# Fitting a nanobody to an Lrp family regulator

How does a protein grip a surface where charged side chains mingle with nonpolar ones? It has to cover the greasy patches without stripping water from charges that it cannot pair. That is the problem posed by a largely helical site on a DNA-binding Lrp family transcriptional regulator from Alphaproteobacteria.

Our binder is a 112-residue nanobody. All structures and binding outcomes here are computed, with no experiment behind them.

Target sequence: MLDDKDEALILALERDARASVVALAREIGLSRSATQERLGRLQRGGAIAGFTVVRGRADGRTRLAAWLMIRHARGGTCARSVVPLKRIPEVKAVQSLAGDPDLLVQVSAADAADLNRIAEAVRALPGIGEVTTHVVLTDHLRRP

Starting nanobody: EVQLVESGGGLVQAGGSLRLSCVASGISSGLKAMAWYRQPPGNERDWVATIAYDIIIYADSVKGRFTVSRDNAKNTLYLQMNSLEPEDTATYYCWDVRRDIWGQGTLVTVSS

Numbering runs sequentially along each chain, without an antibody scheme. Every substitution is in the nanobody, and each round builds on and is compared with the running best.

## Lys32→Leu + Val97→Pro

Lys32, in the CDR1 loop, has no stable target contact, while Val97 in CDR3 rests against target Arg123 and Ala124. Does this variant gain or lose affinity?

It gains predicted affinity and becomes the running best. Leu32 also lacks a stable contact, Pro97 keeps only target Ala124, and binder Tyr53 loses its hydrogen bond to target Glu120. These contacts do not explain the gain.

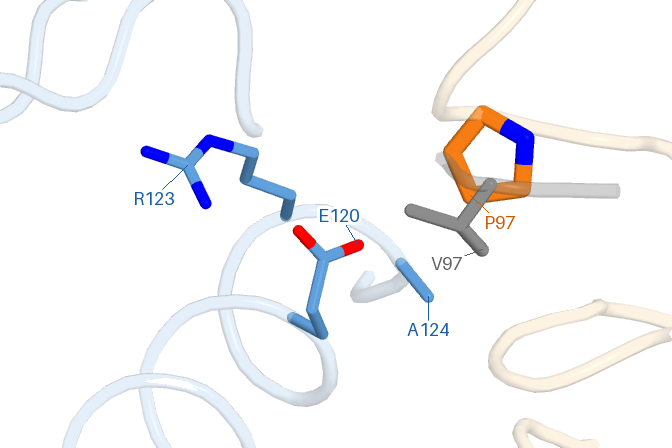
Val97→Pro near target Glu120, Arg123 and Ala124, with the old side chain gray, the new one orange and target residues blue. Each close-up shows one of several predicted models, with close polar atoms joined by dashes; the description keeps to bonds found in a majority of the models.

## Ala33→Pro + Tyr53→Phe

Ala33 in CDR1 touches target Glu120. Tyr53 in CDR2 lies against target Arg117 and Glu120 and hydrogen-bonds to Asn116. Would these substitutions give a better binder?

No, a worse one is predicted. Both new residues keep the packing, but phenylalanine has no hydroxyl for the hydrogen bond, and binder Ile55 loses target Ile88. Either substitution could be responsible.

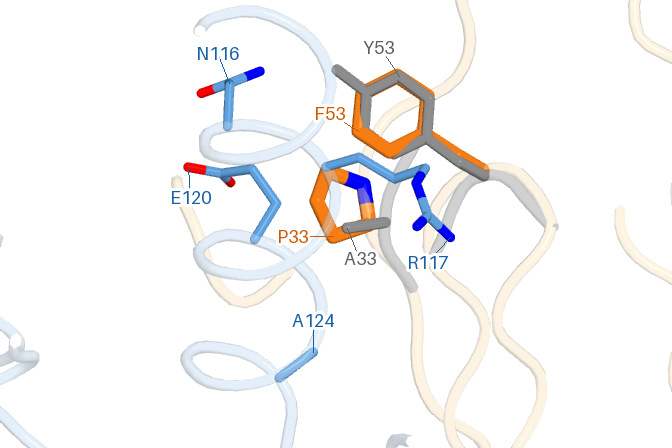
Ala33→Pro + Tyr53→Phe near target Asn116, Arg117, Glu120 and Ala124.

## Thr50→Leu + Tyr53→Phe

Thr50 in CDR2 touches target Ala124 and Leu125 and hydrogen-bonds to the alanine's backbone. Tyr53 bonds to target Asn116. What is the likely effect of replacing both?

Likely a large loss in binding, with no reliable bound arrangement. Both hydroxyls are gone, and leucine may be too bulky so near the target's backbone.

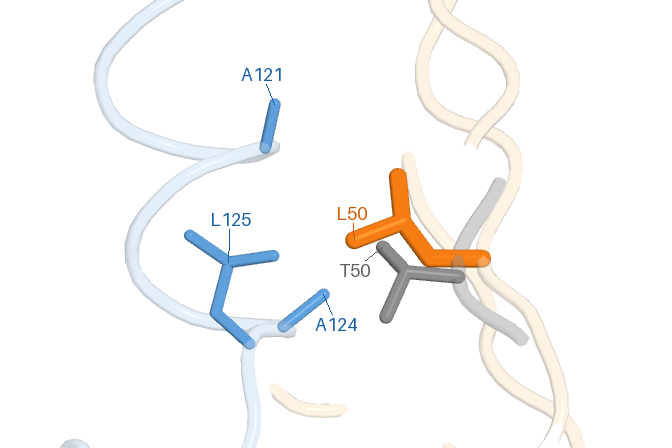
Thr50→Leu near target Ala121, Ala124 and Leu125.

## Met34→Val + Thr50→Leu

Met34 in CDR1 only grazes target Ala124, the residue Thr50 bonds to. How would this pair change engagement?

It weakens modelled engagement. Val34 makes no lasting contact, Leu50 keeps the packing without the hydrogen bond, and binder Ile55 loses target Ile88. Leucine is again a suspect, though it is not tested alone.

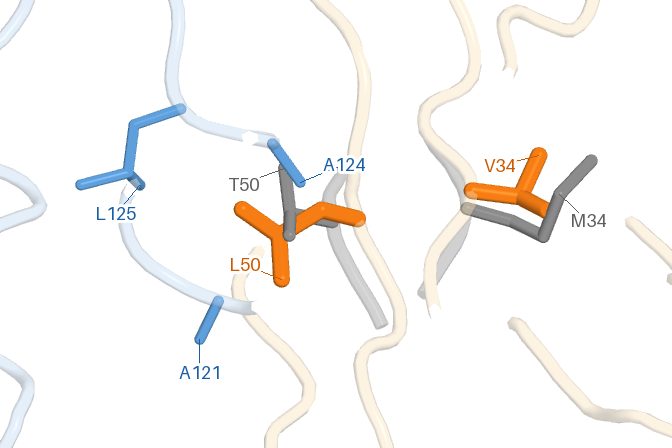
Met34→Val + Thr50→Leu near target Ala121, Ala124 and Leu125.

## Ala52→Gly + Ile55→Val

Both CDR2 residues touch target Ala121, and Ile55 also reaches target Ile88 and Arg117. Is this a stronger or weaker candidate?

Much weaker, by prediction, and its placement is uncertain. Each substitution removes a carbon, which may thin the nonpolar cover over target Ala121. Glycine could also loosen the loop.

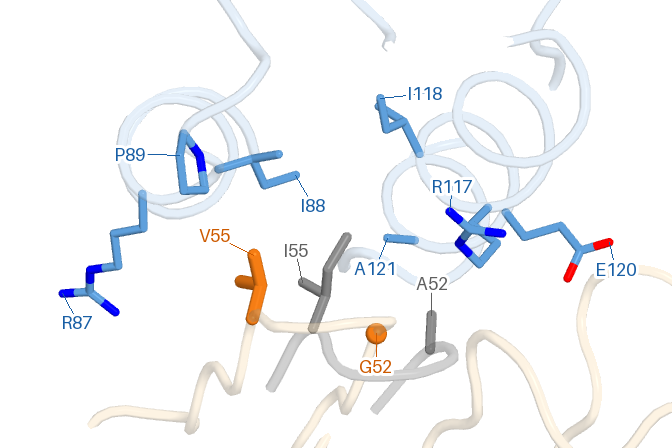
Ala52→Gly + Ile55→Val near target Ile88, Arg117 and Ala121.

## Ile57→Pro + Trp95→Phe

Ile57 in CDR2 sits against target Pro84, Arg87 and Ile88, and Trp95 in CDR3 meets target Ala124. Does affinity rise or fall?

Predicted affinity falls sharply, leaving no trustworthy complex. Proline may distort the backbone, while the smaller aromatic ring may leave a gap.

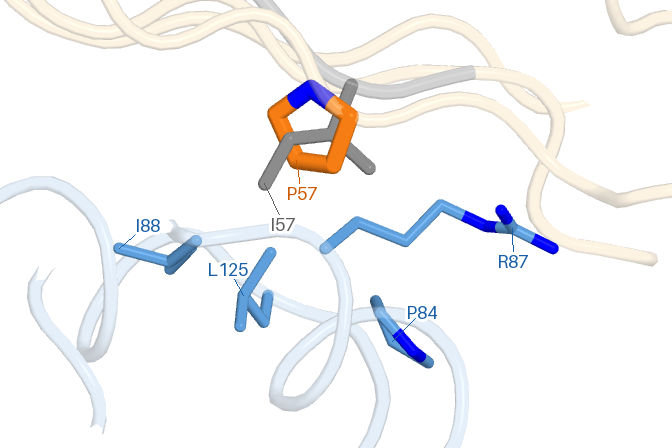
Ile57→Pro near target Pro84, Arg87, Ile88 and Leu125.

## Ile57→Val + Arg98→Tyr

Ile57 covers the patch around target Ile88, while Arg98 in CDR3 just brushes target Glu120. Would ordering this variant get us a better binder?

No, it is expected to be far worse, and it does not dock convincingly. Valine may underfill the patch, and tyrosine removes a positive charge near the glutamate.

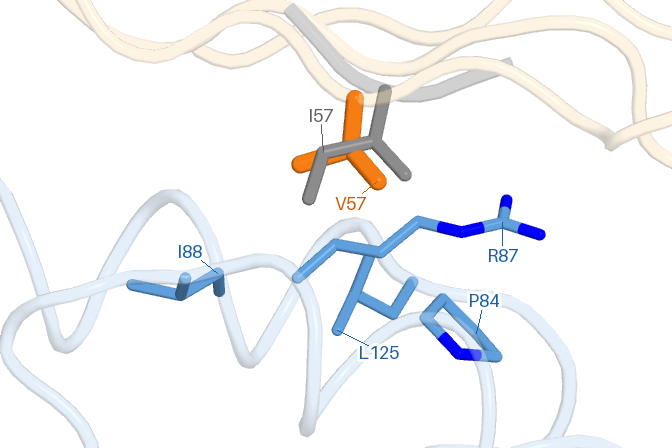
Ile57→Val near target Pro84, Arg87, Ile88 and Leu125.

## Ala33→Asn + Ala35→Ile

In CDR1, Ala33 meets target Glu120 and Ala35 skims target Ala124. What is likely to happen when both grow?

A large predicted loss in binding. No dependable complex emerges, perhaps because there is too little room beside the target helix.

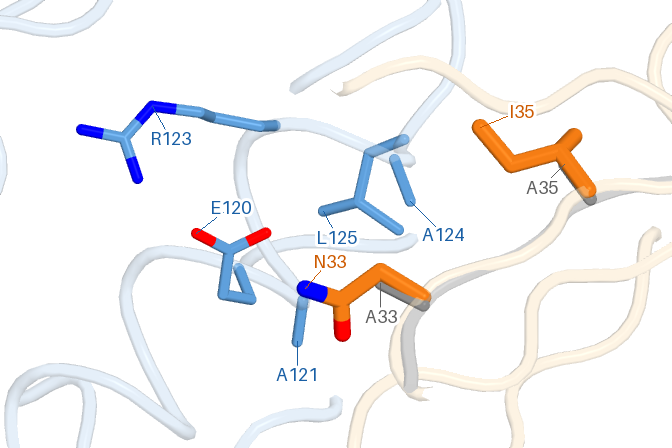
Ala33→Asn + Ala35→Ile laid onto the earlier design's pose, near target Glu120 and Ala124.

## Tyr53→Trp + Pro97→Gly

Tyr53 contacts target Asn116, Arg117 and Glu120, and Pro97 touches target Ala124. How does engagement respond?

Computed engagement is about unchanged, so the running best stays. Trp53 lies against target Arg117 and hydrogen-bonds to Glu120, while Gly97 has no firm contact and binder Ala33 loses its packing. Gains and losses may cancel.

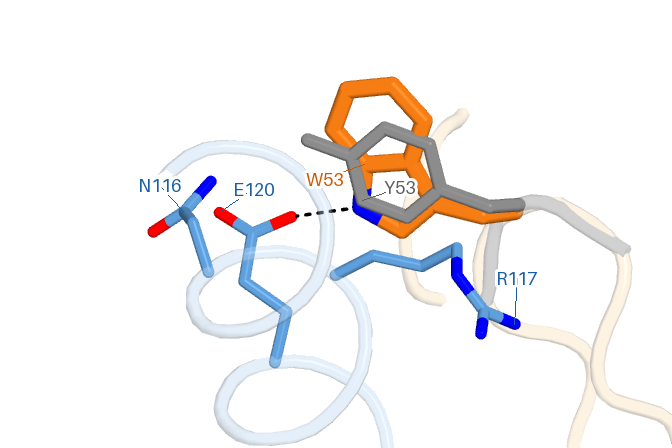
Tyr53→Trp near target Asn116, Arg117 and Glu120.

## Asp54→Pro + Ile55→Thr

Asp54 in CDR2 forms a salt bridge with target Arg117, and Ile55 touches target Ile88, Arg117 and Ala121. Does this make a stronger or weaker candidate?

Weaker, the prediction suggests. Pro54 touches target Arg117 and Thr55 hydrogen-bonds to it, but the salt bridge and binder Tyr53's contacts disappear. Those losses apparently outweigh the additions, which include bonds from binder Tyr37 to the target backbone.

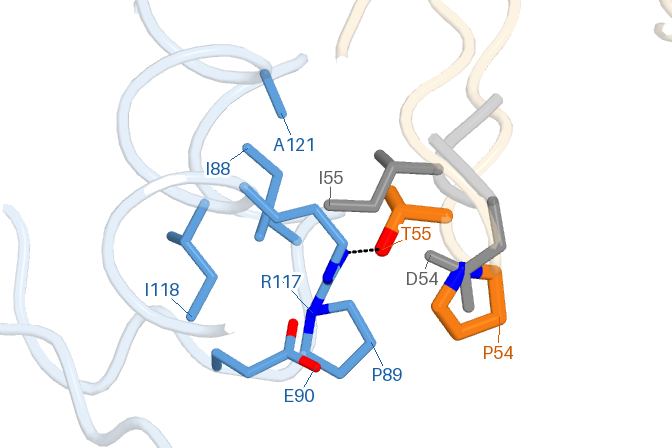
Asp54→Pro + Ile55→Thr near target Ile88, Arg117 and Ala121.

## Ala33→Tyr + Pro97→Glu

Ala33 rests on target Glu120, and Pro97 on target Ala124. Is affinity gained or lost?

Much of the predicted affinity is lost, and the binder finds no clear placement. Tyrosine may crowd the helix, and the new glutamate may repel target Glu120.

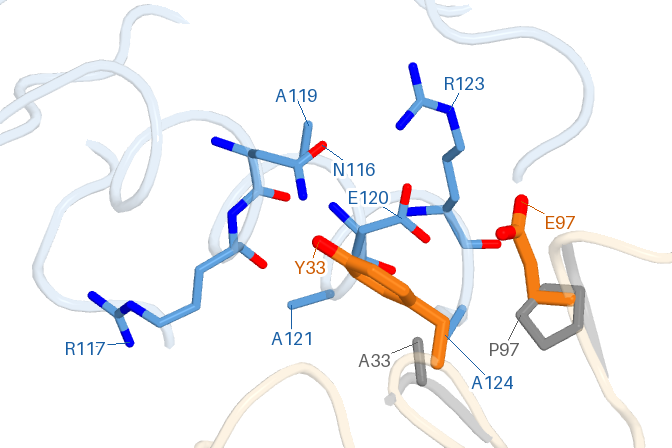
Ala33→Tyr + Pro97→Glu laid onto the earlier design's pose, near target Glu120, Arg123 and Ala124.

## Thr50→Ala + Tyr53→Phe

Thr50 and Tyr53 hydrogen-bond to target Ala124 and Asn116, respectively. Would this pair deliver a better binder?

No, a roughly equivalent one is predicted, and it is not kept. Both bonds vanish, but Ala50 and Phe53 still touch the target, and binder Ala52, Pro97 and Arg98 gain packing. The Thr50→Leu + Tyr53→Phe variant differs only at position 50, so its poor showing probably reflects leucine's bulk more than the missing hydroxyls.

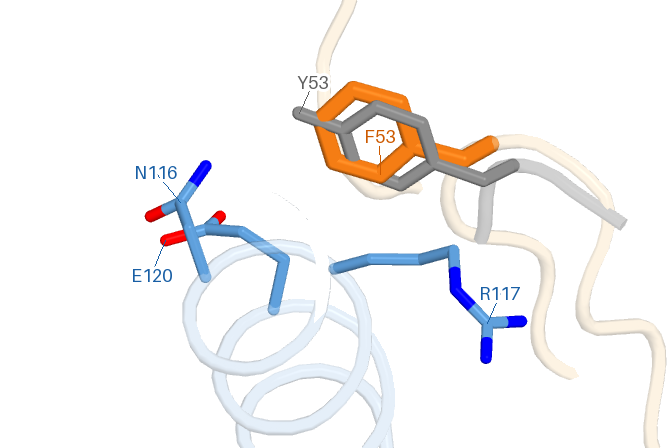
Tyr53→Phe near target Asn116, Arg117 and Glu120.

## Ala35→Tyr + Tyr58→Asp

Ala35 lightly touches target Ala124, and the backbone of Tyr58 in CDR2 hydrogen-bonds to target Arg87. What effect should we expect?

A large loss in computed binding, without a credible complex. Aspartate could in principle keep a backbone bond, so crowding at position 35 is plausible, though losing the Tyr58 ring may also matter.

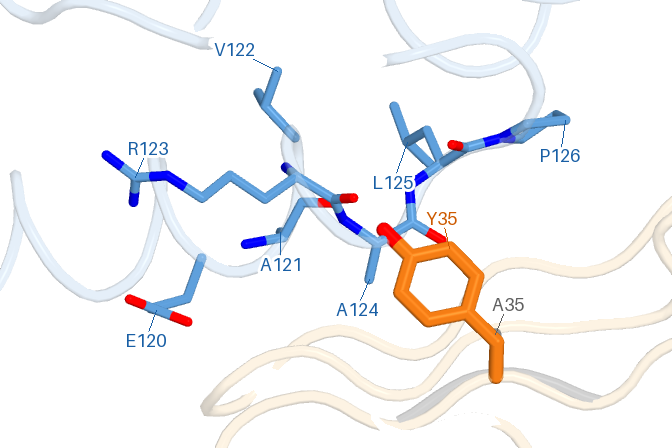
Ala35→Tyr laid onto the earlier design's pose, near target Arg123, Ala124 and Leu125.

## Ala33→Gly + Pro97→Ala

Ala33 touches target Glu120, and Pro97 touches target Ala124. How would trimming both alter engagement?

It strengthens predicted engagement, and this becomes the running best. Gly33 only grazes the helix, Ala97 meets target Arg123 and Ala124, and binder Leu32 and Ala52 now reach target Glu120. Smaller residues may let their neighbors settle closer.

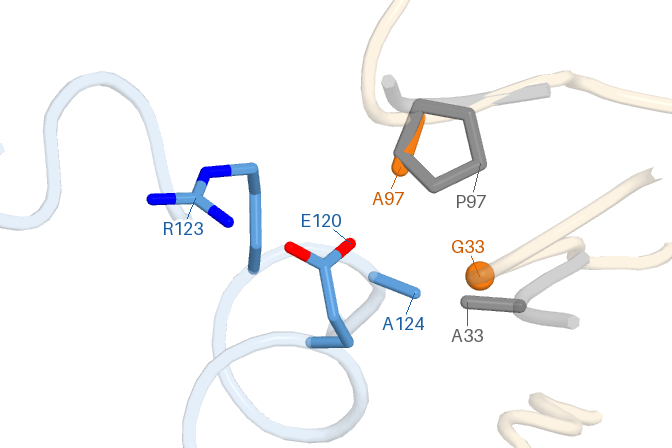
Ala33→Gly + Pro97→Ala near target Glu120, Arg123 and Ala124.

## Leu32→Asn + Asp54→Trp

Leu32 lies against target Glu120, and Asp54 pairs with target Arg117. Is the resulting candidate stronger or weaker?

Weaker, as modelled. Trp54 spreads across target Glu90, Asp114, Arg117 and Ile118, hydrogen-bonding to Glu90, while Asn32 hardly reaches the target. The extra surface seemingly cannot repay the lost salt bridge, nearby packing and binder Tyr53's bond to target Asn116, even though the tyrosine now bonds to Glu120.

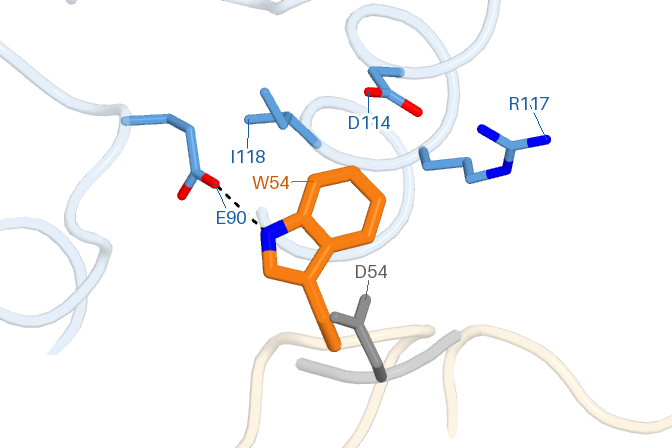
Asp54→Trp near target Glu90, Asp114, Arg117 and Ile118.

## Thr50→Leu + Ile55→Tyr

Thr50 sits against target Ala124 and Leu125, and Ile55 against target Arg117 and Ala121. Does affinity go up or down?

Predicted affinity drops steeply, and the bound arrangement is unresolved. Either larger side chain could hold the nanobody off the helix.

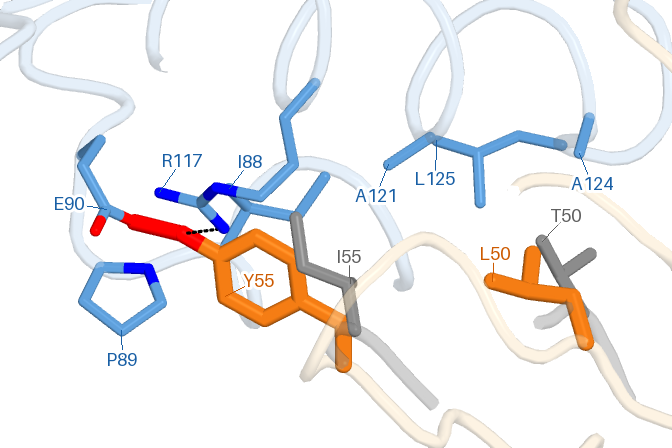
Thr50→Leu + Ile55→Tyr near target Arg117, Ala121, Ala124 and Leu125.

## Lys32→Leu + Ala33→Gly + Val97→Ala

The overall best carries these three substitutions, accumulated in rounds 1 and 14. It is predicted to bind far better than the start, with a confidently modelled interface.

Final nanobody: EVQLVESGGGLVQAGGSLRLSCVASGISSGLLGMAWYRQPPGNERDWVATIAYDIIIYADSVKGRFTVSRDNAKNTLYLQMNSLEPEDTATYYCWDARRDIWGQGTLVTVSS

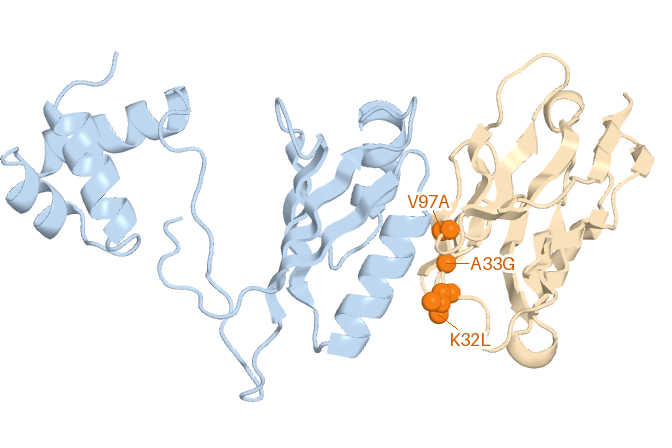
The final complex, with the target pale blue, the binder pale orange and side chains that differ from the start as orange spheres.

## What this target wants

The predictions favor a close fit against the target helix from Glu120 to Ala124, with small binder residues facing it: Gly33, Ala35, Ala52, Ala97 and threonine or perhaps alanine at 50. Larger nonpolar binder residues surround them, with Leu32, Ile55 and Trp95 along that helix and Trp47 and Ile57 by target Pro84.

The target's charges get partners in the model: binder Asp54 for Arg117, Asp60 for Arg87 and Arg98 for Glu120. Binder position 53 suits an aromatic ring, though nothing else is tried there.

Because substitutions come in pairs, most individual blame is inferred. Still, the predictions favor avoiding bulk at binder positions 33, 35 and 50, keeping the isoleucines at 55 and 57, and preserving the salt bridges rather than trading them for more surface.